A phenylalanine at the start of a helix marks this site on the target, a response regulatory domain-containing protein from Arcobacteraceae. Its ring belongs to a hydrophobic patch of isoleucines and methionines, while its backbone offers a hydrogen bond.

The target sequence is: MLDKIKSELKKLDILIVEDGKDIINIMDRTFKMVVNNIALANDGVEALEHYKNKKPDLILTDLRMPHMDGVEFVKKLREEDLNTPIIVITAYEEDLEEEDRKLVNAIFSKPINFIALINKIDELI

The starting design, a 77-residue minibinder, is: MSDDLEILIYLVLKSFQRYLNLFWILKEAGDSEELREELRKKIEEAEKKFDFLFEKFERMEEEEEEEEEEEEEEEEQ

The predicted pose of the binder on its target:
């Protein structure tokens, strides 16, 4: 399993959308062990800018963020892109209404199982 | 990848998971200063473990890259 993670995931470019600066830096350090490149955004506005500059292979996003929250980000992205996998990581799954759940590929509750998250990423790519 | 490196990657990911989740719990913590101080202490312990394991991972990865380069040089002879 971990051998597969290094060989298959090392080619991925991932966009991470998280408003916590300390948390996003820790995620960056760790994901660089397993993927090719990480783009980091602190809200949905930055996330859309990164997406337009370079389309990622997969997106990890929180829901509660300033300026543009994750639900609004996902809806706006899906107006242009139906295929890029989106994984939501949230303490508040109820923030994503049932009809909006169709726009994302997986939802993980905080606190997360990171191994399970990595396995889900491998499944979706 | 060696079995030792694979195990170390797993340990780094598990230590990262604990560190990240404690950070999220502290961010959501209420007004109890006793609880927040205890969480900060646990976060500090988790950070040290993550840094130790991550540094060990970086060293082991560098060593495996050196071994691969040496093998390639021998094969080119």
């Amino acid at each position: 399993m971990l051998d597969k993670i290094k060989s298959e995931l090392k080619k991925l470019d991932i966009l991470i959308v998280e408003d916590g600066k300390d948390i996003i830096n820790i995620m960056d350090r760790t994901f660089k062990m397993v993927v090719n490149n990480i783009a980091l955004a602190n809200d949905g506005v930055e996330a859309l800018e990164h997406y337009k500059n370079k389309k990622p292979d997969l997106i990890l996003t929180d829901l509660r963020m300033p300026h543009m929250d994750g639900v609004e980000f996902v809806k706006k992205l899906r107006e242009e892109d139906l295929n890029t996998p989106i994984i939501v990581i949230t303490a508040y799954e109820e923030d994503l209404e049932e009809e909006d759940r169709k726009l994302v590929n997986a939802i993980f509750s905080k606190p997360i199982n990171f191994i399970a998250l990595i396995n889900k990423i491998d499944e979706l790519i | 990848m060696s079995d030792d490196l694979e195990i170390l990657i797993y340990l780094v990911l598990k230590s990262f998971q604990r560190y990240l989740n404690l950070f999220w719990i502290l961010k959501e913590a209420g007004d109890s200063e006793e609880l927040r101080e205890e969480l900060r202490k646990k976060i500090e312990e988790a950070e040290k473990k993550f840094d130790f394991l991550f540094e060990k991972f970086e060293r082991m990865e560098e060593e495996e890259e050196e071994e691969e380069e040496e093998e390639e040089e021998e094969e080119e002879q």

All structures and binding effects described here are inferred by computation rather than observed.

The binder's first helix lays Leu13, Phe16, Leu20 and Phe23 across the patch, and its Gln17 bonds to the backbone of that phenylalanine, target Phe114. The second helix meets target Arg29 and Met33. Each step modifies the template, the best design so far, and its substitutions are kept only if they improve on it.

The first step is V12M+Q17L+F23I+F50Q. Binder Val12 touches target Met33, Gln17 bonds to target Phe114, Phe23 covers target Asp22, Ile23 and Ile26, and Phe50 meets target Arg29. At a first pass, the set is predicted to hurt binding. No reliable pose emerges. Leucine cannot make a side-chain hydrogen bond, which may matter, but any of the substitutions could be responsible.

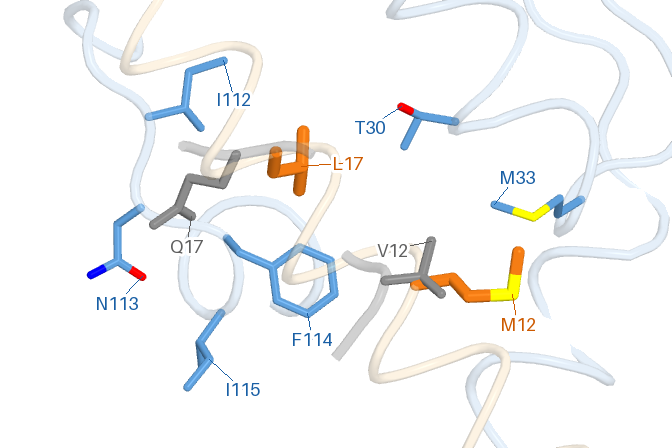
Q17L and V12M near target Met33 and Phe114, with old side chains gray, new ones orange and target residues blue. Throughout, dashed lines are the polar contacts of just the one model drawn; the discussion ignores those that don't recur across predictions.

In L5K+E6N+K14R+F16M, binder Leu5 and Lys14 have no lasting partners, Glu6 bonds to the backbone of target Leu2, and Phe16 sits among target Ile26, Met27, Thr30 and Phe114. For this variant, predicted affinity holds about steady. The backbone bond disappears, and the new Lys5 nears the like charge of target Lys10. Binder Met16 keeps the ring's partners except Met27, suggesting that a flexible hydrophobe can serve here.

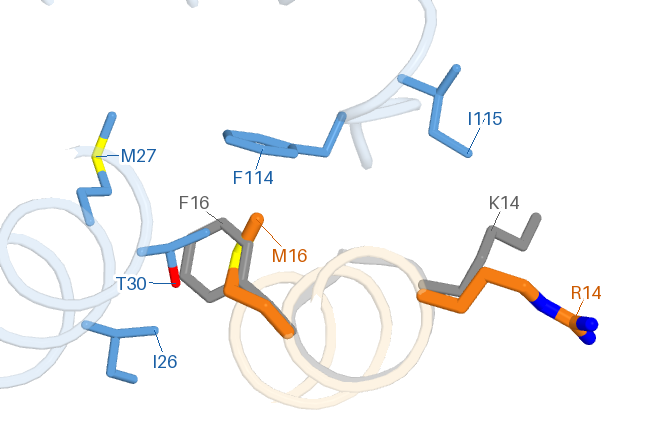
F16M and K14R with target Ile26, Met27, Thr30, Phe114 and Ile115.

Next comes M1N+Q17E+W24V+F57Y. Binder Met1 touches target Asp3 and Lys6, Gln17 meets target Asn113 and Phe114, Trp24 spans target Ile23, Ile89, Lys110 and Ile112, and Phe57 rests on target Met33. In computed standing, this set roughly matches the template. Binder Asn1 disengages, Glu17 stays in place without the backbone bond, Val24 reaches only target Lys110, and Tyr57 keeps its partner. The contacts do not explain why these losses cost so little.

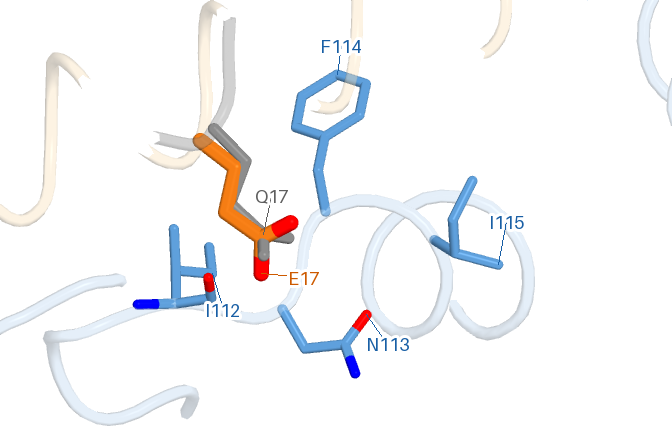
Q17E beside target Ile112, Asn113, Phe114 and Ile115.

The step I9T+L20K+F50M+F57D replaces binder Ile9 and Phe57, both against target Met33, Leu20, against target Ile23 and Met27, and Phe50, against target Arg29. Here the modelled binding is weaker than the template's, and the complex cannot be placed with confidence. Putting charged groups against nonpolar surface is a likely cause, since they must shed water with little in return.

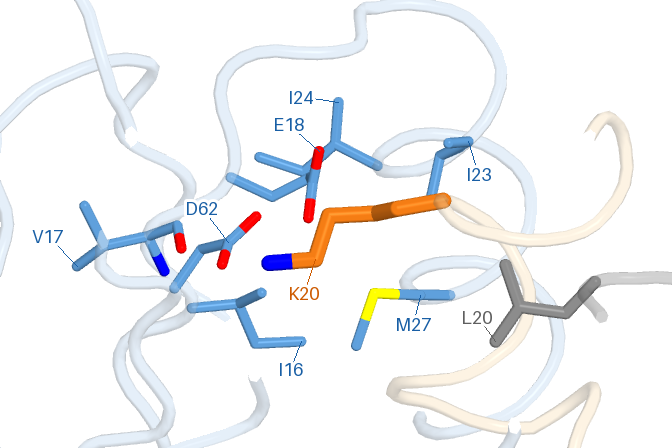
L20K, laid onto the earlier design's pose, near target Glu18, Ile23, Met27 and Asp62.

With E6D+Y10F+K14R+Q17E, the binder changes at Glu6, on target Leu2, at Tyr10, on target Ile115, at the unengaged Lys14 and at Gln17, on target Asn113 and Phe114. Little effect on affinity is expected. Binder Asp6 gains a salt bridge to target Lys6 as binder Glu61 loses its own, and Phe10 loses touch. Binder Glu17 retains the backbone bond, so the changes may amount to a reshuffling at the rim.

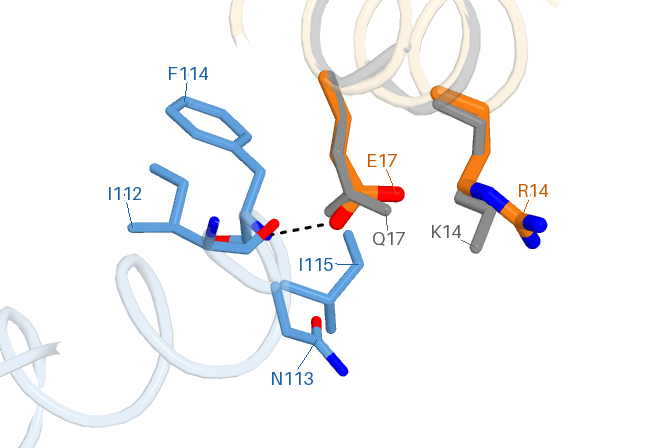
Q17E and K14R alongside target Ile112 through Ile115.

The pair Q17S+E47L shortens binder Gln17, the partner of target Phe114, and replaces Glu47, which has no steady contact from the second helix. On the computed evidence, it seems to help binding and becomes the template. Binder Ser17 preserves the backbone bond, Leu47 lies against target Arg29, and Leu13 now reaches target Ile118. Added nonpolar contact may account for the gain, although binder Phe16 loses some of its own.

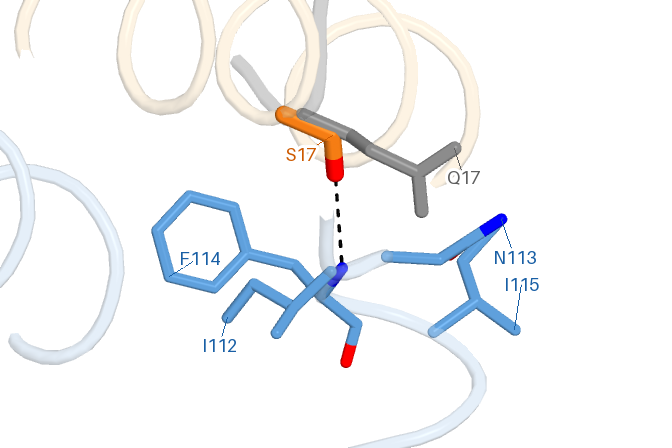
Q17S with target Ile112, Asn113, Phe114 and Ile115.

In V12A+Y19F+L20I+E44P, binder Val12 starts on target Met33, Tyr19 on target Ile26, Leu20 amid the central patch, and Glu44 in a salt bridge with target Arg29. Predicted affinity declines for this variant, and no dependable pose is found. Proline lacks the amide hydrogen that a helix needs, so distortion of the second helix is plausible, though not isolated here.

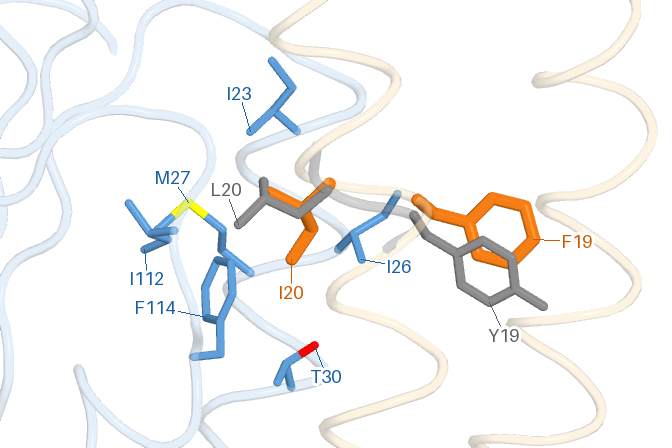
L20I and Y19F near target Ile23, Ile26, Met27 and Phe114.

The set S17E+L20V+R36K+E44F revisits binder Ser17, bonded to target Phe114, the central Leu20, and Glu44, paired with target Arg29. It also replaces binder Arg36, which grazes target Asp22. Ranked by prediction, it outperforms the template and takes its place. Binder Glu17 both bonds to and lies against target Phe114, Val20 only brushes target Ile23, and Lys36 and Phe44 have no steady partners. Binder Phe16 regains target Met27 and Thr30, so better seating of the helix may outweigh the salt bridges lost.

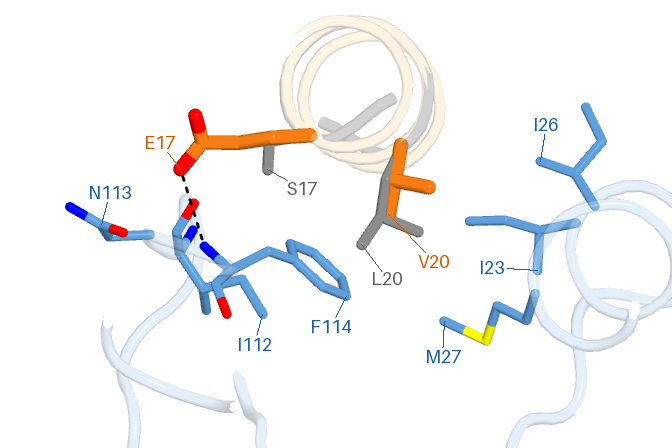
L20V and S17E with target Ile23, Ile26, Asn113 and Phe114.

Two aromatics change in W24E+F50L: binder Trp24, against target Ile89, Lys110 and Ile112, and binder Phe50, against target Ile26. The binding computed for this variant is weaker than the template's. Binder Glu24 forms a salt bridge with target Lys110 but leaves the isoleucines, Leu50 scarcely reaches its partner, and Glu28 loses its hydrogen bond to target Tyr92. Since valine is tolerated at position 24 in an earlier set, the added charge or the change at position 50 may matter more than losing the indole.

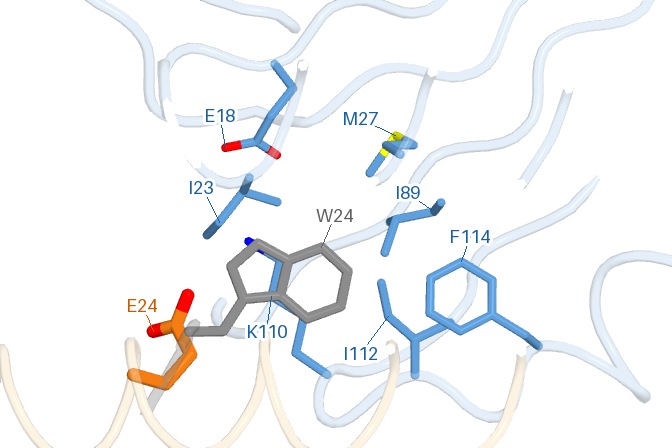
W24E among target Glu18, Ile89, Lys110 and Ile112.

The step Y10W+F16N+Y19L+N21Y involves binder Tyr10, on target Ile115, Phe16, in the central patch, Tyr19, on target Ile26, and Asn21, bonded to the backbone of target Ile112. The expected effect on affinity is severely detrimental, with no trustworthy pose. A small polar amide in the hydrophobic centre and a bulky ring at a backbone contact are both reasonable suspects.

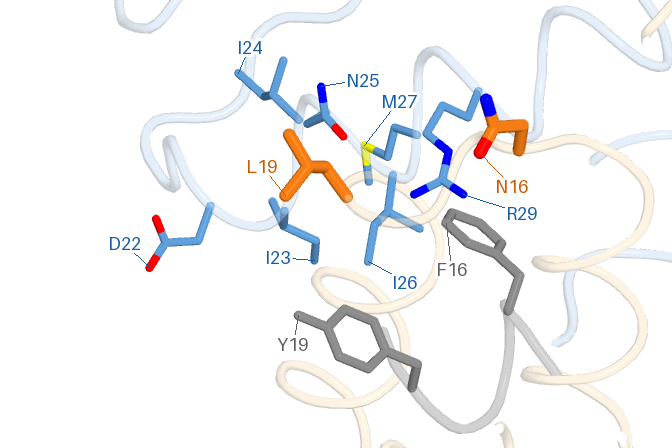
F16N and Y19L, laid onto the earlier design's pose, near target Ile23, Ile26 and Met27.

In E6V+V20K+F50Y+F57M, binder Glu6 lies by target Asp3, Val20 skims target Ile23, Phe50 touches target Ile26, and Phe57 touches target Met33. In brief, the prediction is that binding suffers greatly. The binder's placement is too uncertain to assign contacts. Lysine at position 20 again accompanies a loss, consistent with a patch that disfavors buried charge.

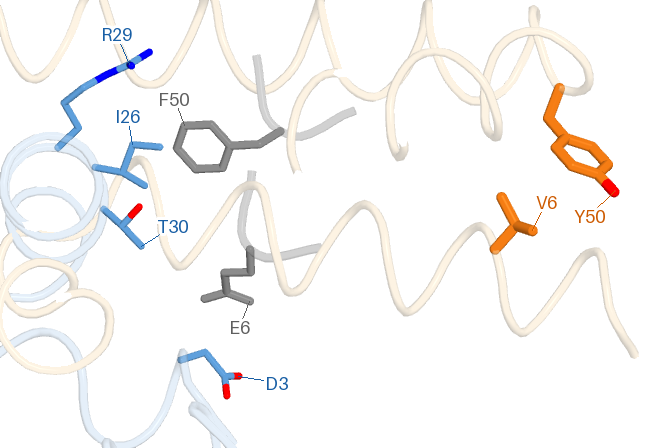
E6V and F50Y, laid onto the earlier design's pose, with target Asp3, Ile26, Arg29 and Thr30.

The pair L13F+F23L exchanges side chains along the first helix, where binder Leu13 touches target Met33, Ile115 and Ile118, and binder Phe23 touches target Asp22 and Ile23. For this variant, predicted affinity improves, and both substitutions are kept. Binder Phe13 holds the leucine's partners and adds target Thr30, Phe31 and Val34, while Leu23 retains target Ile23. The ring probably fills the space between the target's helices more completely.

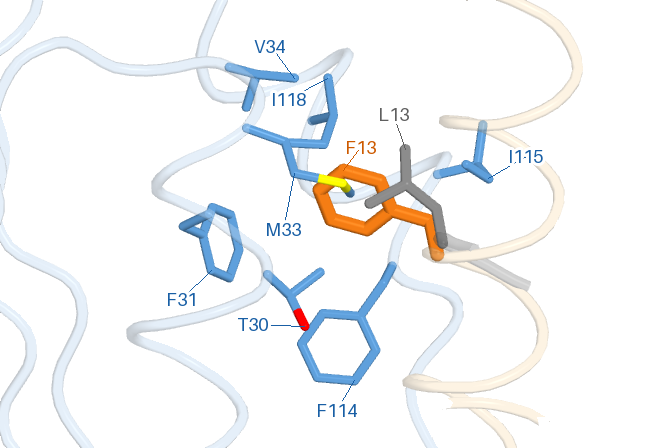
L13F among target Thr30, Phe31, Met33, Val34, Ile115 and Ile118.

With I9M+D51E, the residues at issue are binder Ile9, on target Met33, and binder Asp51, paired with target Arg29. This set surpasses the template in computed standing and succeeds it. Binder Met9 turns toward target Leu2 and Lys6, Glu51 maintains the salt bridge, and Glu6 bonds to the backbone of target Met1. The longer, unbranched methionine may help engage the target's amino terminus.

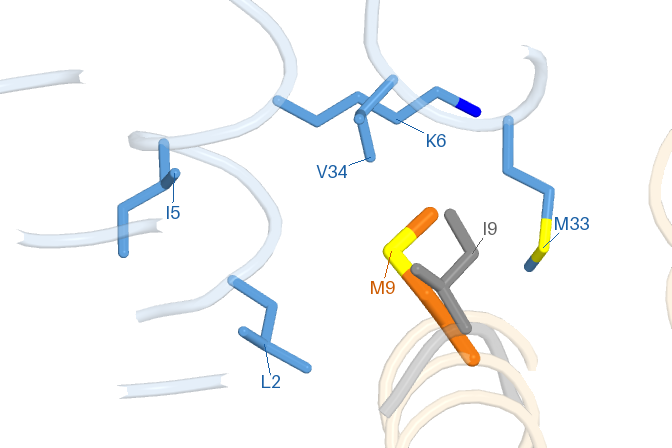
I9M with target Leu2, Ile5, Lys6 and Met33.

Next, F13L+E51M alters binder Phe13, now surrounded by target residues including Thr30, Met33, Val34 and Ile118, and binder Glu51, the partner of target Arg29. The binding modelled here is far weaker than the template's. Binder Leu13 reaches only target Leu2, Phe114 and Ile115, and Met51 makes no lasting contact. Both the thinner packing and the missing salt bridge probably contribute.

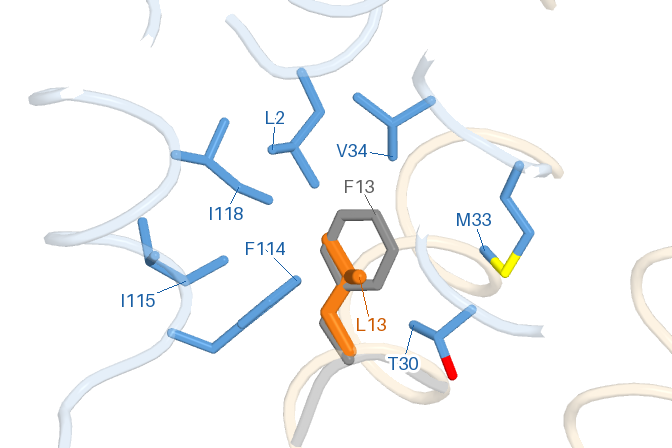
F13L with target Leu2, Thr30, Met33, Val34, Phe114 and Ile118.

In M1Q+I25A+E37R+K49I, only binder Met1 begins in contact, with target Asp3 and Lys6; binder Ile25, Glu37 and Lys49 have no steady partners. The predicted effect on affinity is beneficial, and the set is carried forward. None of the new residues engages the target steadily, although binder Met9 gains target Met1 and Ile5, and Tyr10 also gains target Met1. The benefit may be indirect, and the contacts do not identify its source.

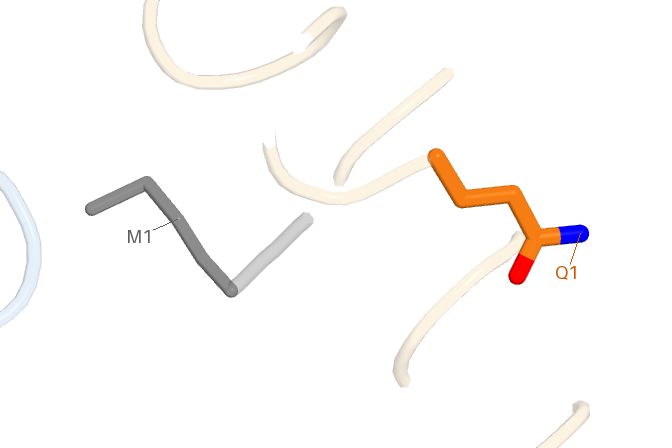
M1Q, with the old binder laid onto the new pose and no target residue close enough to draw.

The step E6M+Y19F+N21W+L23H changes binder Glu6 and Asn21, bonded to the backbones of target Met1 and Ile112 respectively, along with Tyr19, on target Ile26, and Leu23, on target Asp22 and Ile23. By computation, it seems to hurt binding badly. The new side chains all touch the target, but both backbone bonds vanish, as do the contacts of binder Met9 and Tyr10 with target Met1. Nonpolar bulk apparently cannot stand in for these directional bonds.

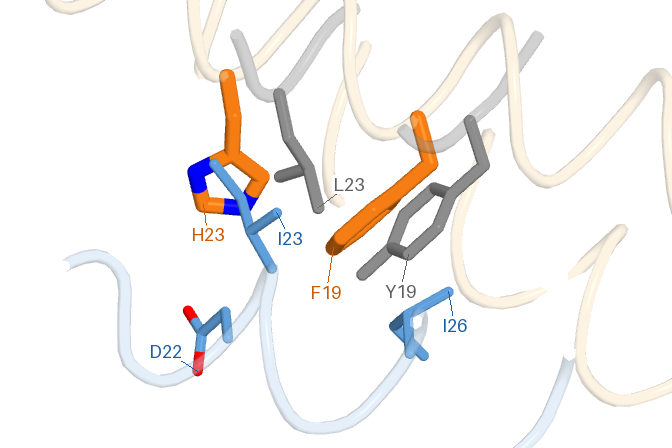
L23H and Y19F beside target Asp22, Ile23 and Ile26.

In E17A+Y19M, binder Glu17 lies along target Ile112 and Asn113 and bonds to target Phe114, while binder Tyr19 rests on target Ile26. For this variant, predicted affinity falls sharply. Binder Met19 still touches target Ile26, but Ala17 makes only glancing contact and no hydrogen bond. Losing the polar side chain is a likely cause, though the tyrosine may matter too.

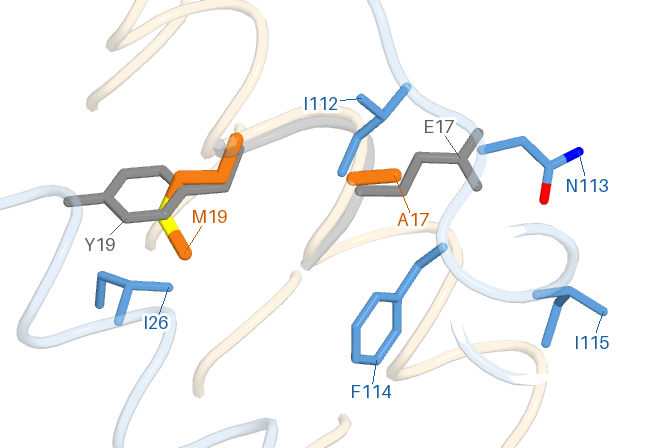
E17A and Y19M with target Ile26, Ile112, Asn113 and Phe114.

The best design overall is the template established by M1Q+I25A+E37R+K49I. Relative to the start it also carries I9M+L13F+Q17E+L20V+F23L+R36K+E44F+E47L. It ranks far above the starting design in predicted binding, and its interface is modelled with confidence.

Its sequence is: QSDDLEILMYLVFKSFERYVNLLWALKEAGDSEELKRELRKKIFEALKIFEFLFEKFERMEEEEEEEEEEEEEEEEQ

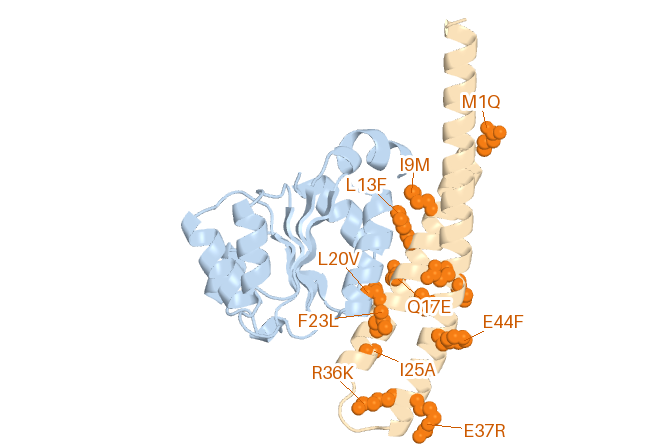
The final complex, with the target pale blue, the binder pale orange and side chains that differ from the start as orange spheres.

Against this target, the predictions favor a hydrophobic helical face bordered by specific polar contacts, although substitutions made in groups leave each position's share uncertain. At the centre, they favor phenylalanine at binder position 13, between target Val34 and Ile118, a large hydrophobe at 16 and a modest one, such as valine, at 20. Binder Met9 extends this face toward the target's amino terminus, and Leu23 suffices over target Ile23.

Along the target's backbone, the predictions favor a polar side chain at binder position 17, where glutamine, serine and glutamate can all bond to target Phe114, and asparagine at 21 for target Ile112. An acid at binder position 51 suits target Arg29. Binder Tyr19 and Phe50, both on target Ile26, are worth retaining, since every set that replaces either is predicted to bind less well. The changes to avoid, on the same evidence, are charge at binder positions 20 and 24, a small polar residue at 16, a nonpolar one at 17, a bulky ring at 21 and proline within the second helix.